# Nanobody mutations against an HPP family protein

The starting design is a 120-residue nanobody modelled against an HPP family protein from Pseudonocardia acaciae.

Target sequence: MTVRVGDVMTAPVLTTTPRTEAADAALVIGLREITALPVLDDGRLVGMFTEADLLRCQRAAGRSDLLVEDVMVPVALVTTPGCDPAELAQVMRRRQVWTVPVLENGRLVGIITGNDLRARSDHPRVGTNRIAFGQ

Starting nanobody: QVQLVETGGGLVQAGGSLRLSCAASGNISSIRNMGWFRQAPGKQRELVAAIDLDGTPRYADSVKGRFTISRDNTKGSVYLQMNSLKPEDTAVYYCAAHAVDSLGYSSGVWGRGTQVTVSS

Co-folded model of the target and the binder:
């Protein structure tokens, strides 16, 4: 049986908006122990607010009046639930991208990270949202 | 909308204890994880402790074993028991909440902050 991105992605995904205060988005990242918040505008994915953006915002002396849209980064790579996780992992490494939104029919349906793609030799819980991906 | 108000800050001698309280009002059912951040003069705001809906806590390394976070989901309240206080714990402490609106979007809510001063 073939494992697909949809089998290993994190869902549901927490999201934010371009007009959310950056400090409020950073609060969610800190409280929820996540690495990224996809940014939606009218349901459309328009950017990513990541741990690197949090650190950059903090280094800029915590400019509390910044909005997510002022500090978010463009979406560098997207994938689909039907994609081969091994091929996605190769693209992510090659492009130096560690967090990838998963779209289906133009809608955000999940997020996938390097940890989600870690290969496993023997993982007893096939079909969970988490599979160790070994090399 | 959710509003957060902290109480319980003050001046305390090193080695002493304080208990911070945070009361939520408004749409309490929208609240998920809650926590406490602090900001000392000249430093970045940092996470002190967080607690999920199930009551599972998480702590910054600098406060493990000395601070205890707890919550009351019915009231939307979160508490921070601070024992064995040190001068480096001096900061403004902010209550924080992760809220999810009816459309499913996440946002953060900050309290106004309460000053904790630990004298040596």
């Amino acid at each position: 049986m073939t494992v697909r991105v949809g089998d290993v992605m994190t869902a549901p995904v927490l999201t934010t908006t371009p007009r959310t205060e950056a400090a409020d988005a950073a609060l969610v990242i800190g409280l929820r122990e996540i690495t990224a918040l996809p940014v939606l505008d009218d349901g459309r994915l328009v950017g990513m607010f990541t741990e690197a953006d949090l650190l950059r915002c903090q280094r800029a002396a915590g400019r509390s009046d910044l909005l997510v849209e002022d500090v978010m980064v463009p979406v560098a790579l997207v994938t689909t639930p039907g994609c081969d996780p091994a091929e996605l992992a190769q693209v992510m490494r090659r492009r130096q991208v560690w967090t990838v939104p998963v779209l289906e029919n133009g809608r955000l349906v999940g997020i996938i990270t390097g940890n989600d793609l870690r290969a496993r030799s023997d993982h007893p819980r096939v079909g969970t949202n988490r599979i160790a991906f070994g090399q | 909308q959710v509003q957060l108000v902290e109480t319980g800050g003050g001046l305390v001698q090193a080695g002493g204890s304080l208990r911070l309280s945070c009361a939520a009002s408004g749409n309490i059912s929208s609240i998920r994880n809650m926590g406490w951040f602090r900001q000392a003069p000249g430093k970045q705001r940092e996470l002190v402790a967080a607690i999920d809906l199930d009551g599972t806590p998480r702590y910054a390394d600098s406060v493990k074993g000395r601070f205890t976070i707890s919550r009351d989901n019915t009231k939307g309240s979160v508490y921070l028991q601070m024992n064995s206080l040190k001068p480096e714990d001096t900061a403004v402490y902010y209550c924080a909440a992760h809220a999810v609106d009816s459309l499913g979007y996440s946002s953060g809510v900050w309290g106004r902050g309460t000053q904790v001063t630990v004298s040596s």

All structures and outcomes here are computed predictions, and none comes from an experiment. Numbering runs sequentially along each chain and follows no antibody scheme.

The nanobody sits against a target helix carrying D24, L27, V28, L31 and R32. Its framework residues F37 and W110, with A96 of CDR3, gather around target L27. Binder H98 lies against target L14, V28 and R32, while binder N33 and R58 hydrogen bond to the backbone near the end of the helix. CDR3 also reaches a neighboring loop, where S106 pairs its backbone with target T15 and Y105 rests on target T15 and T17, as well as on L40 in a strand.

Each design is made from, and compared with, the best so far, called the template.

## Design 1: R32D+N33I

With R32D+N33I in CDR1, predicted affinity decreases. Binder R32 only grazes target R32, whereas D32 forms a salt bridge with it. Binder I33 rests on target L31 and R32 but lacks the asparagine's hydrogen bond to the L31 backbone. CDR3 also loses contact with target T17 through Y105 and with V28 through S106. These losses may outweigh the new charge pair, and the template stays as it is.

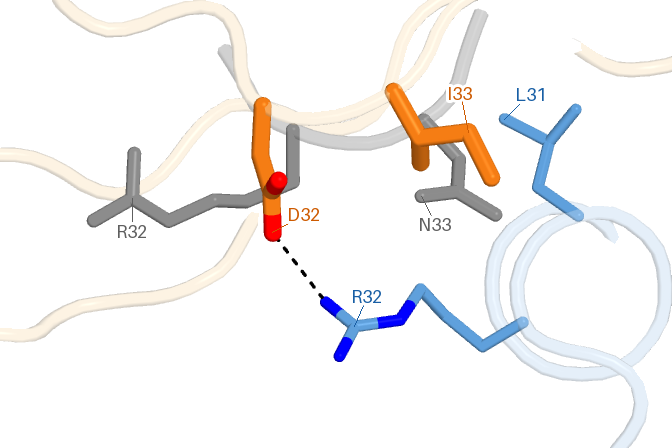
R32D+N33I beside target L31 and R32, with old side chains gray, new ones orange and target residues blue. Each close-up shows one of several predicted models, with close polar atoms joined by dashes; the description keeps to bonds found in a majority of the models.

## Design 2: N33E+G108R

N33E+G108R ranks far worse and is dropped. The nanobody can no longer be placed reliably, so its new contacts are unknown. In the template, G108 of CDR3 lies just off target D24, L27 and V28, where arginine may not fit. Glutamate also cannot donate the hydrogen bond that N33 makes, so either mutation could be responsible.

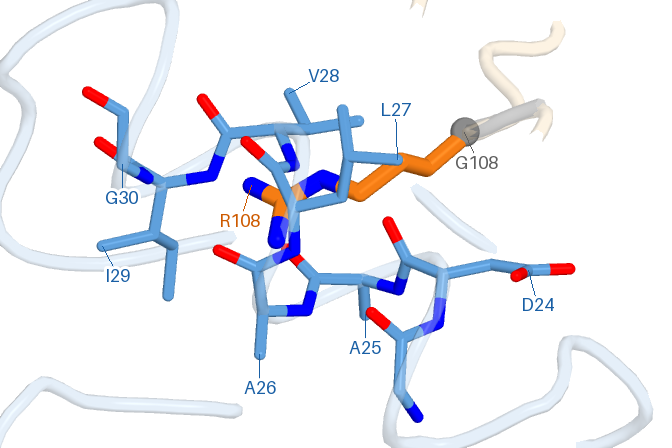
G108R laid onto the template's pose, beside target residues A23 through G30.

## Design 3: S106H+S107L

S106H+S107L is predicted to weaken binding greatly, and no dependable pose emerges. In the template, binder S106 fits against target T15 and V28, while S107 skims target T20, D24 and V28. Enlarging both serines may push CDR3 off this surface.

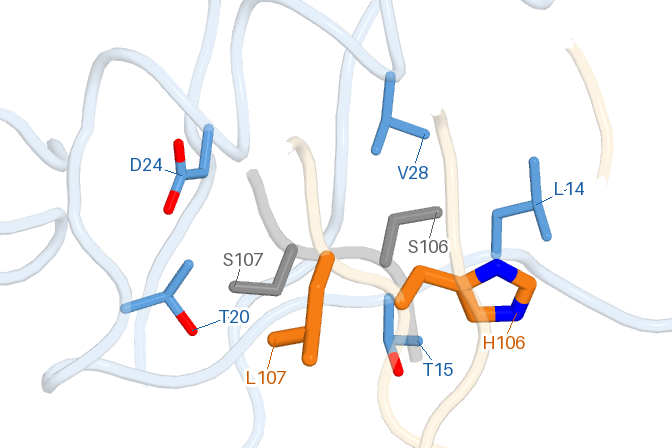
S106H+S107L with target L14, T15, T20, D24 and V28.

## Design 4: S107T

S107T is predicted to strengthen binding and becomes part of the template. Like serine, threonine makes only glancing contact with target T20, D24 and V28, so the contacts do not explain the gain. Its branched side chain might steady CDR3 while adding little bulk.

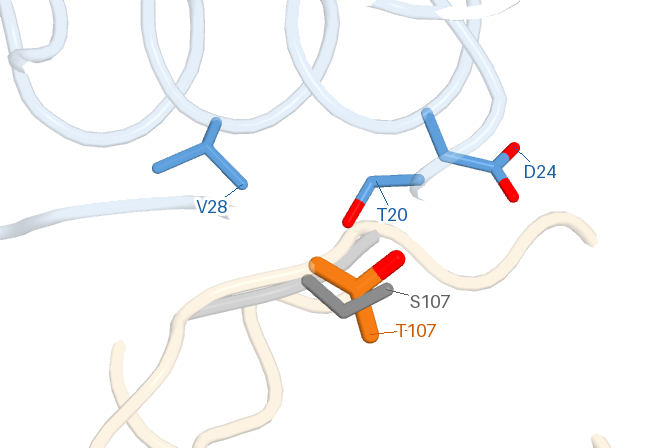
S107T near target T20, D24 and V28.

## Design 5: Y105F

Y105F ranks worse, so tyrosine stays. Both rings lie against target T15, T16, T17 and L40, and no lost contact accounts for the difference. The mutation removes only a hydroxyl, which suggests that a polar tip suits this threonine-rich patch.

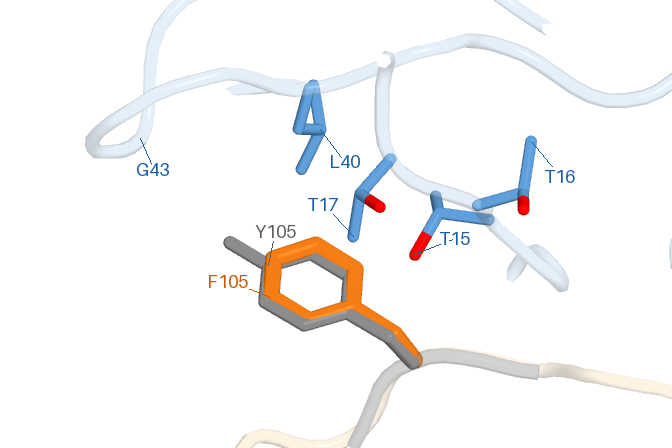
Y105F among target T15, T16, T17, L40 and G43.

## Design 6: N33W+S106G

Predicted affinity decreases sharply with N33W+S106G, and the binding arrangement becomes uncertain. In the current template, N33 hydrogen bonds to target L31, and the S106 backbone bonds to target T15 and T16. Tryptophan may crowd the end of the helix, or glycine may loosen CDR3 and give up its contact with target V28. The pair cannot separate these effects.

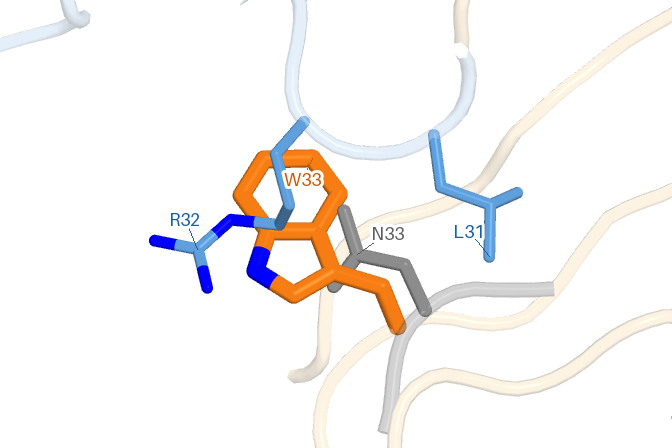
N33W beside target L31 and R32.

## Design 7: T107L

T107L is predicted to destabilize the complex severely, leaving no trustworthy pose. Although binder T107 only brushes target T20, D24 and V28, light contact need not mean spare room. Leucine is longer and has no hydroxyl, and it probably suits this partly polar site less well than serine or threonine.

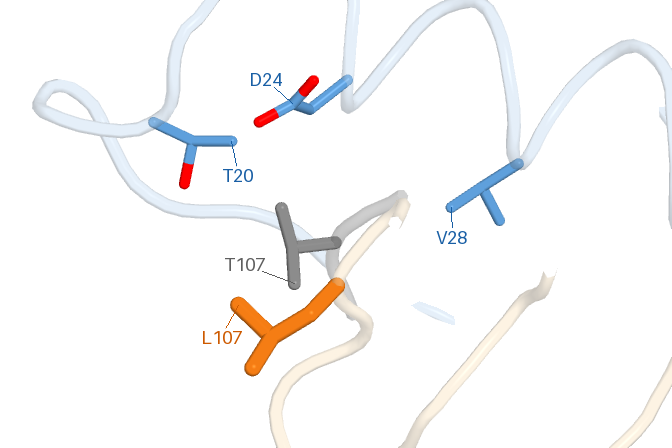
T107L near target T20, D24 and V28.

## Design 8: R58S+H98Y

R58S+H98Y ranks much worse, with no reliable placement on the target. In the template, R58 of CDR2 forms a salt bridge with target E33 and hydrogen bonds to the G30 and L31 backbone, a reach serine lacks. Binder H98 nestles among target L14, V28 and R32 and hydrogen bonds to R32, a fit the larger tyrosine may spoil. This design alone cannot say which change matters.

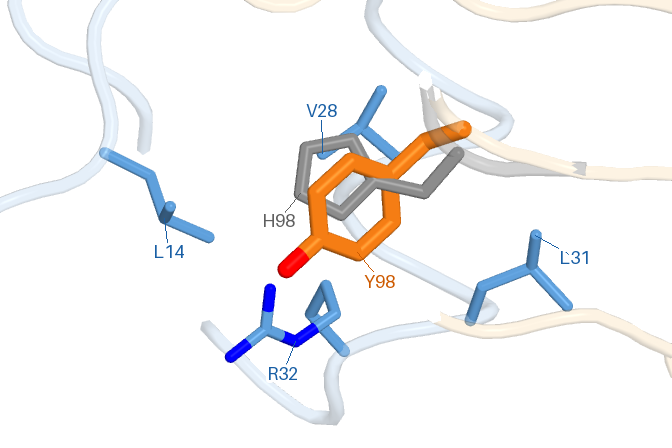
H98Y laid onto the template's pose, with target L14, V28, L31 and R32.

## Design 9: Y105R

Y105R is predicted to be harmful. Tyrosine covers target T15, T16, T17 and L40, but arginine retains only T17, and neighboring binder S106 loses its backbone hydrogen bond to target T16. A flexible, charged chain seems a poor substitute for the broad ring.

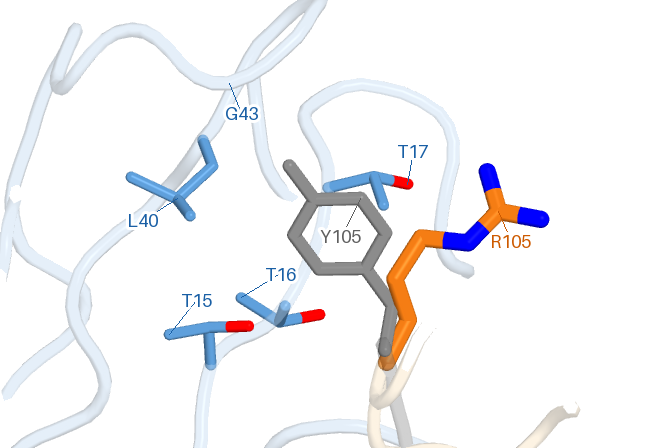
Y105R among target T15, T16, T17, L40 and G43.

## Design 10: H98Y+G108Y

For H98Y+G108Y, predicted affinity falls steeply, and the pose is unresolved. The pair replaces both the histidine bonded to target R32 and a glycine whose backbone, in this template, hydrogen bonds to that of target D24. So close an approach probably leaves little space for a ring, though neither mutation is tested alone.

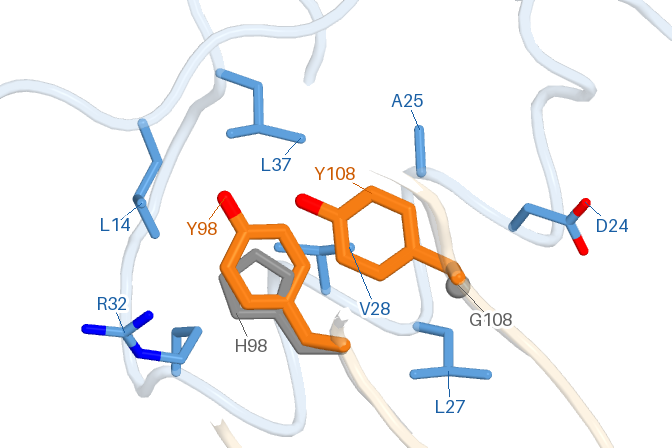
H98Y+G108Y laid onto the template's pose, near target L14, D24, L27, V28 and R32.

## Design 11: N33F

N33F is predicted to be harmless, ranking about level with the template, which keeps N33. Phenylalanine preserves the contacts with target L31 and R32 but gives up the hydrogen bond to the L31 backbone. That bond appears dispensable, or the ring's packing makes up for it.

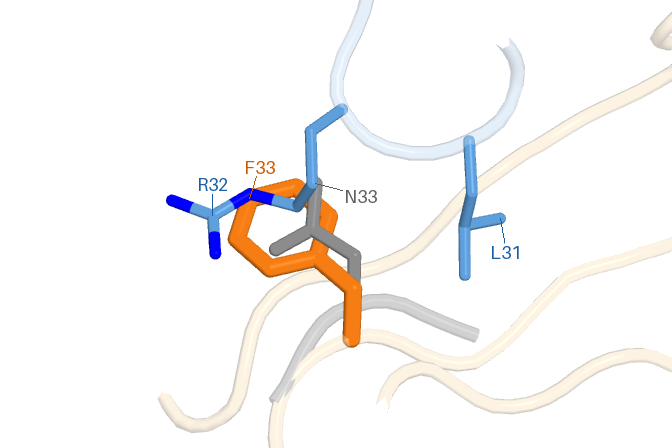
N33F beside target L31 and R32.

## Design 12: R58S+V109F

With R58S+V109F, predicted affinity increases, and both mutations join S107T in the template. Binder S58 only grazes target E33, giving up arginine's salt bridge and its hydrogen bonds to G30 and L31. In CDR3, F109 is as marginal to target L27 as valine is.

Elsewhere, binder F37 gains contact with target G30 and W110 gains a hydrogen bond to the target A23 backbone, while N33 loses its bond to target L31. The framework may be settling more favorably against the helix, but neither mutation can take the credit alone. Since R58S is tolerated here, H98Y becomes the likelier problem in design 8.

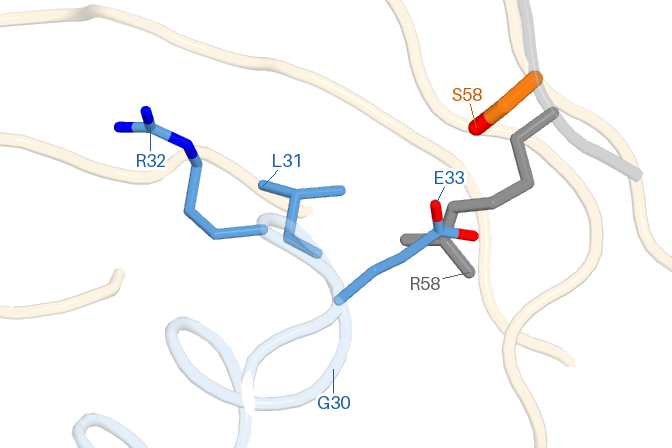
R58S near target G30, L31, R32 and E33.

## Design 13: Y105R+T107S

Y105R+T107S ranks far worse than the new template and yields no credible pose. In that template, Y105 rests on target T17 and L40 and hydrogen bonds to the G43 backbone, while T107 remains in light contact with target T20, D24 and V28. Arginine at 105 and serine at 107 are each disfavored in earlier single comparisons, so their costs plausibly combine.

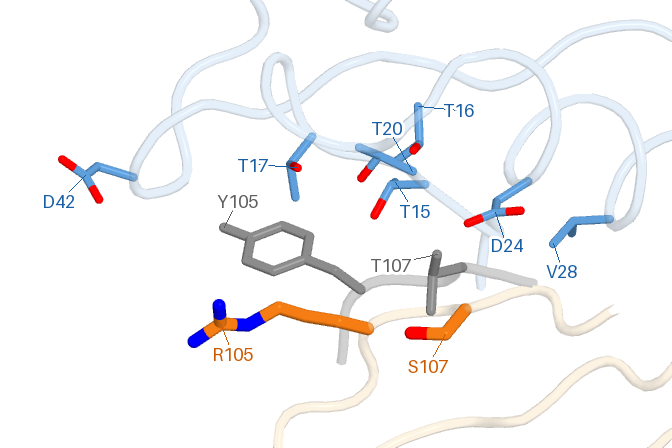
Y105R+T107S with target T15, T16, T17, T20, D24, V28 and D42.

## Design 14: S106H

S106H by itself is predicted to weaken binding greatly. The backbone hydrogen bonds to target T15 and T16 and the contact with V28 disappear, and histidine leans on target L14 instead. Binder H98 loses target L14, and Y105 loses target L40. A restored bond from N33 to target L31 and a new contact between binder L47 and target G30 do not compensate. The larger side chain seems to pry CDR3 out of its backbone pairing.

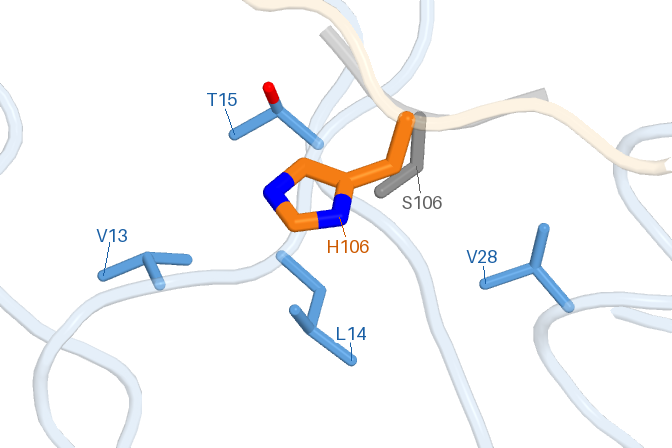
S106H beside target V13, L14, T15 and V28.

## Design 15: N33D+T107K

N33D+T107K is predicted to destabilize the complex markedly and is not kept. Binder D33 still lies against target L31 and R32 and adds a salt bridge to R32. K107 grazes only target V28, no longer T20 or D24. The hydrogen bonds from S106 to target T16 and from W110 to target A23 are lost. Given the result for T107L, the long lysine is the likelier cause, although it is not isolated.

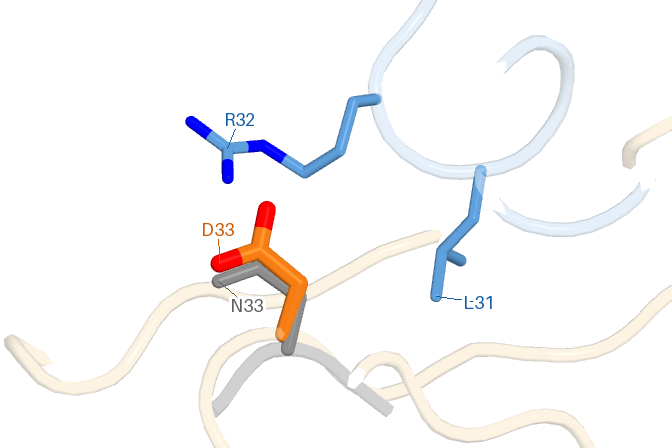
N33D beside target L31 and R32.

## The final design: R58S+S107T+V109F

Design 12 is the best overall. It carries R58S+S107T+V109F and ranks far better than the start, with moderate confidence in its predicted interface.

Final nanobody: QVQLVETGGGLVQAGGSLRLSCAASGNISSIRNMGWFRQAPGKQRELVAAIDLDGTPSYADSVKGRFTISRDNTKGSVYLQMNSLKPEDTAVYYCAAHAVDSLGYSTGFWGRGTQVTVSS

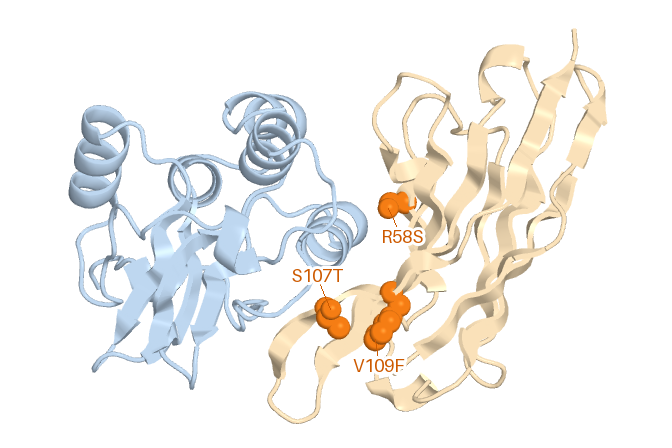
The final complex, with the target pale blue, the binder pale orange and the side chains of S58, T107 and F109 as orange spheres.

## What this target wants from a binder

The predictions favor hydrophobic cover over the target helix around L27 and L31, supplied by binder F37, L47, A96 and W110, although no mutation tests these positions. Binder H98 links target L14, V28 and R32, and both designs with tyrosine there rank far worse, each alongside another mutation. Binder position 33 accepts either asparagine or phenylalanine.

Along CDR3, the predictions prefer tyrosine at 105 to phenylalanine or arginine, a small serine at 106 whose backbone can pair with the target loop, and threonine at 107. Glycine is the safer choice at 108, on evidence from paired mutations only. Serine at 58 and phenylalanine at 109 are favored together.

The main thing to avoid is bulk at binder positions 106 to 108, even where contact looks slight. Salt bridges are a poor guide to predicted affinity here: both designs that add one to target R32 rank worse, while the best design gives up the one to target E33.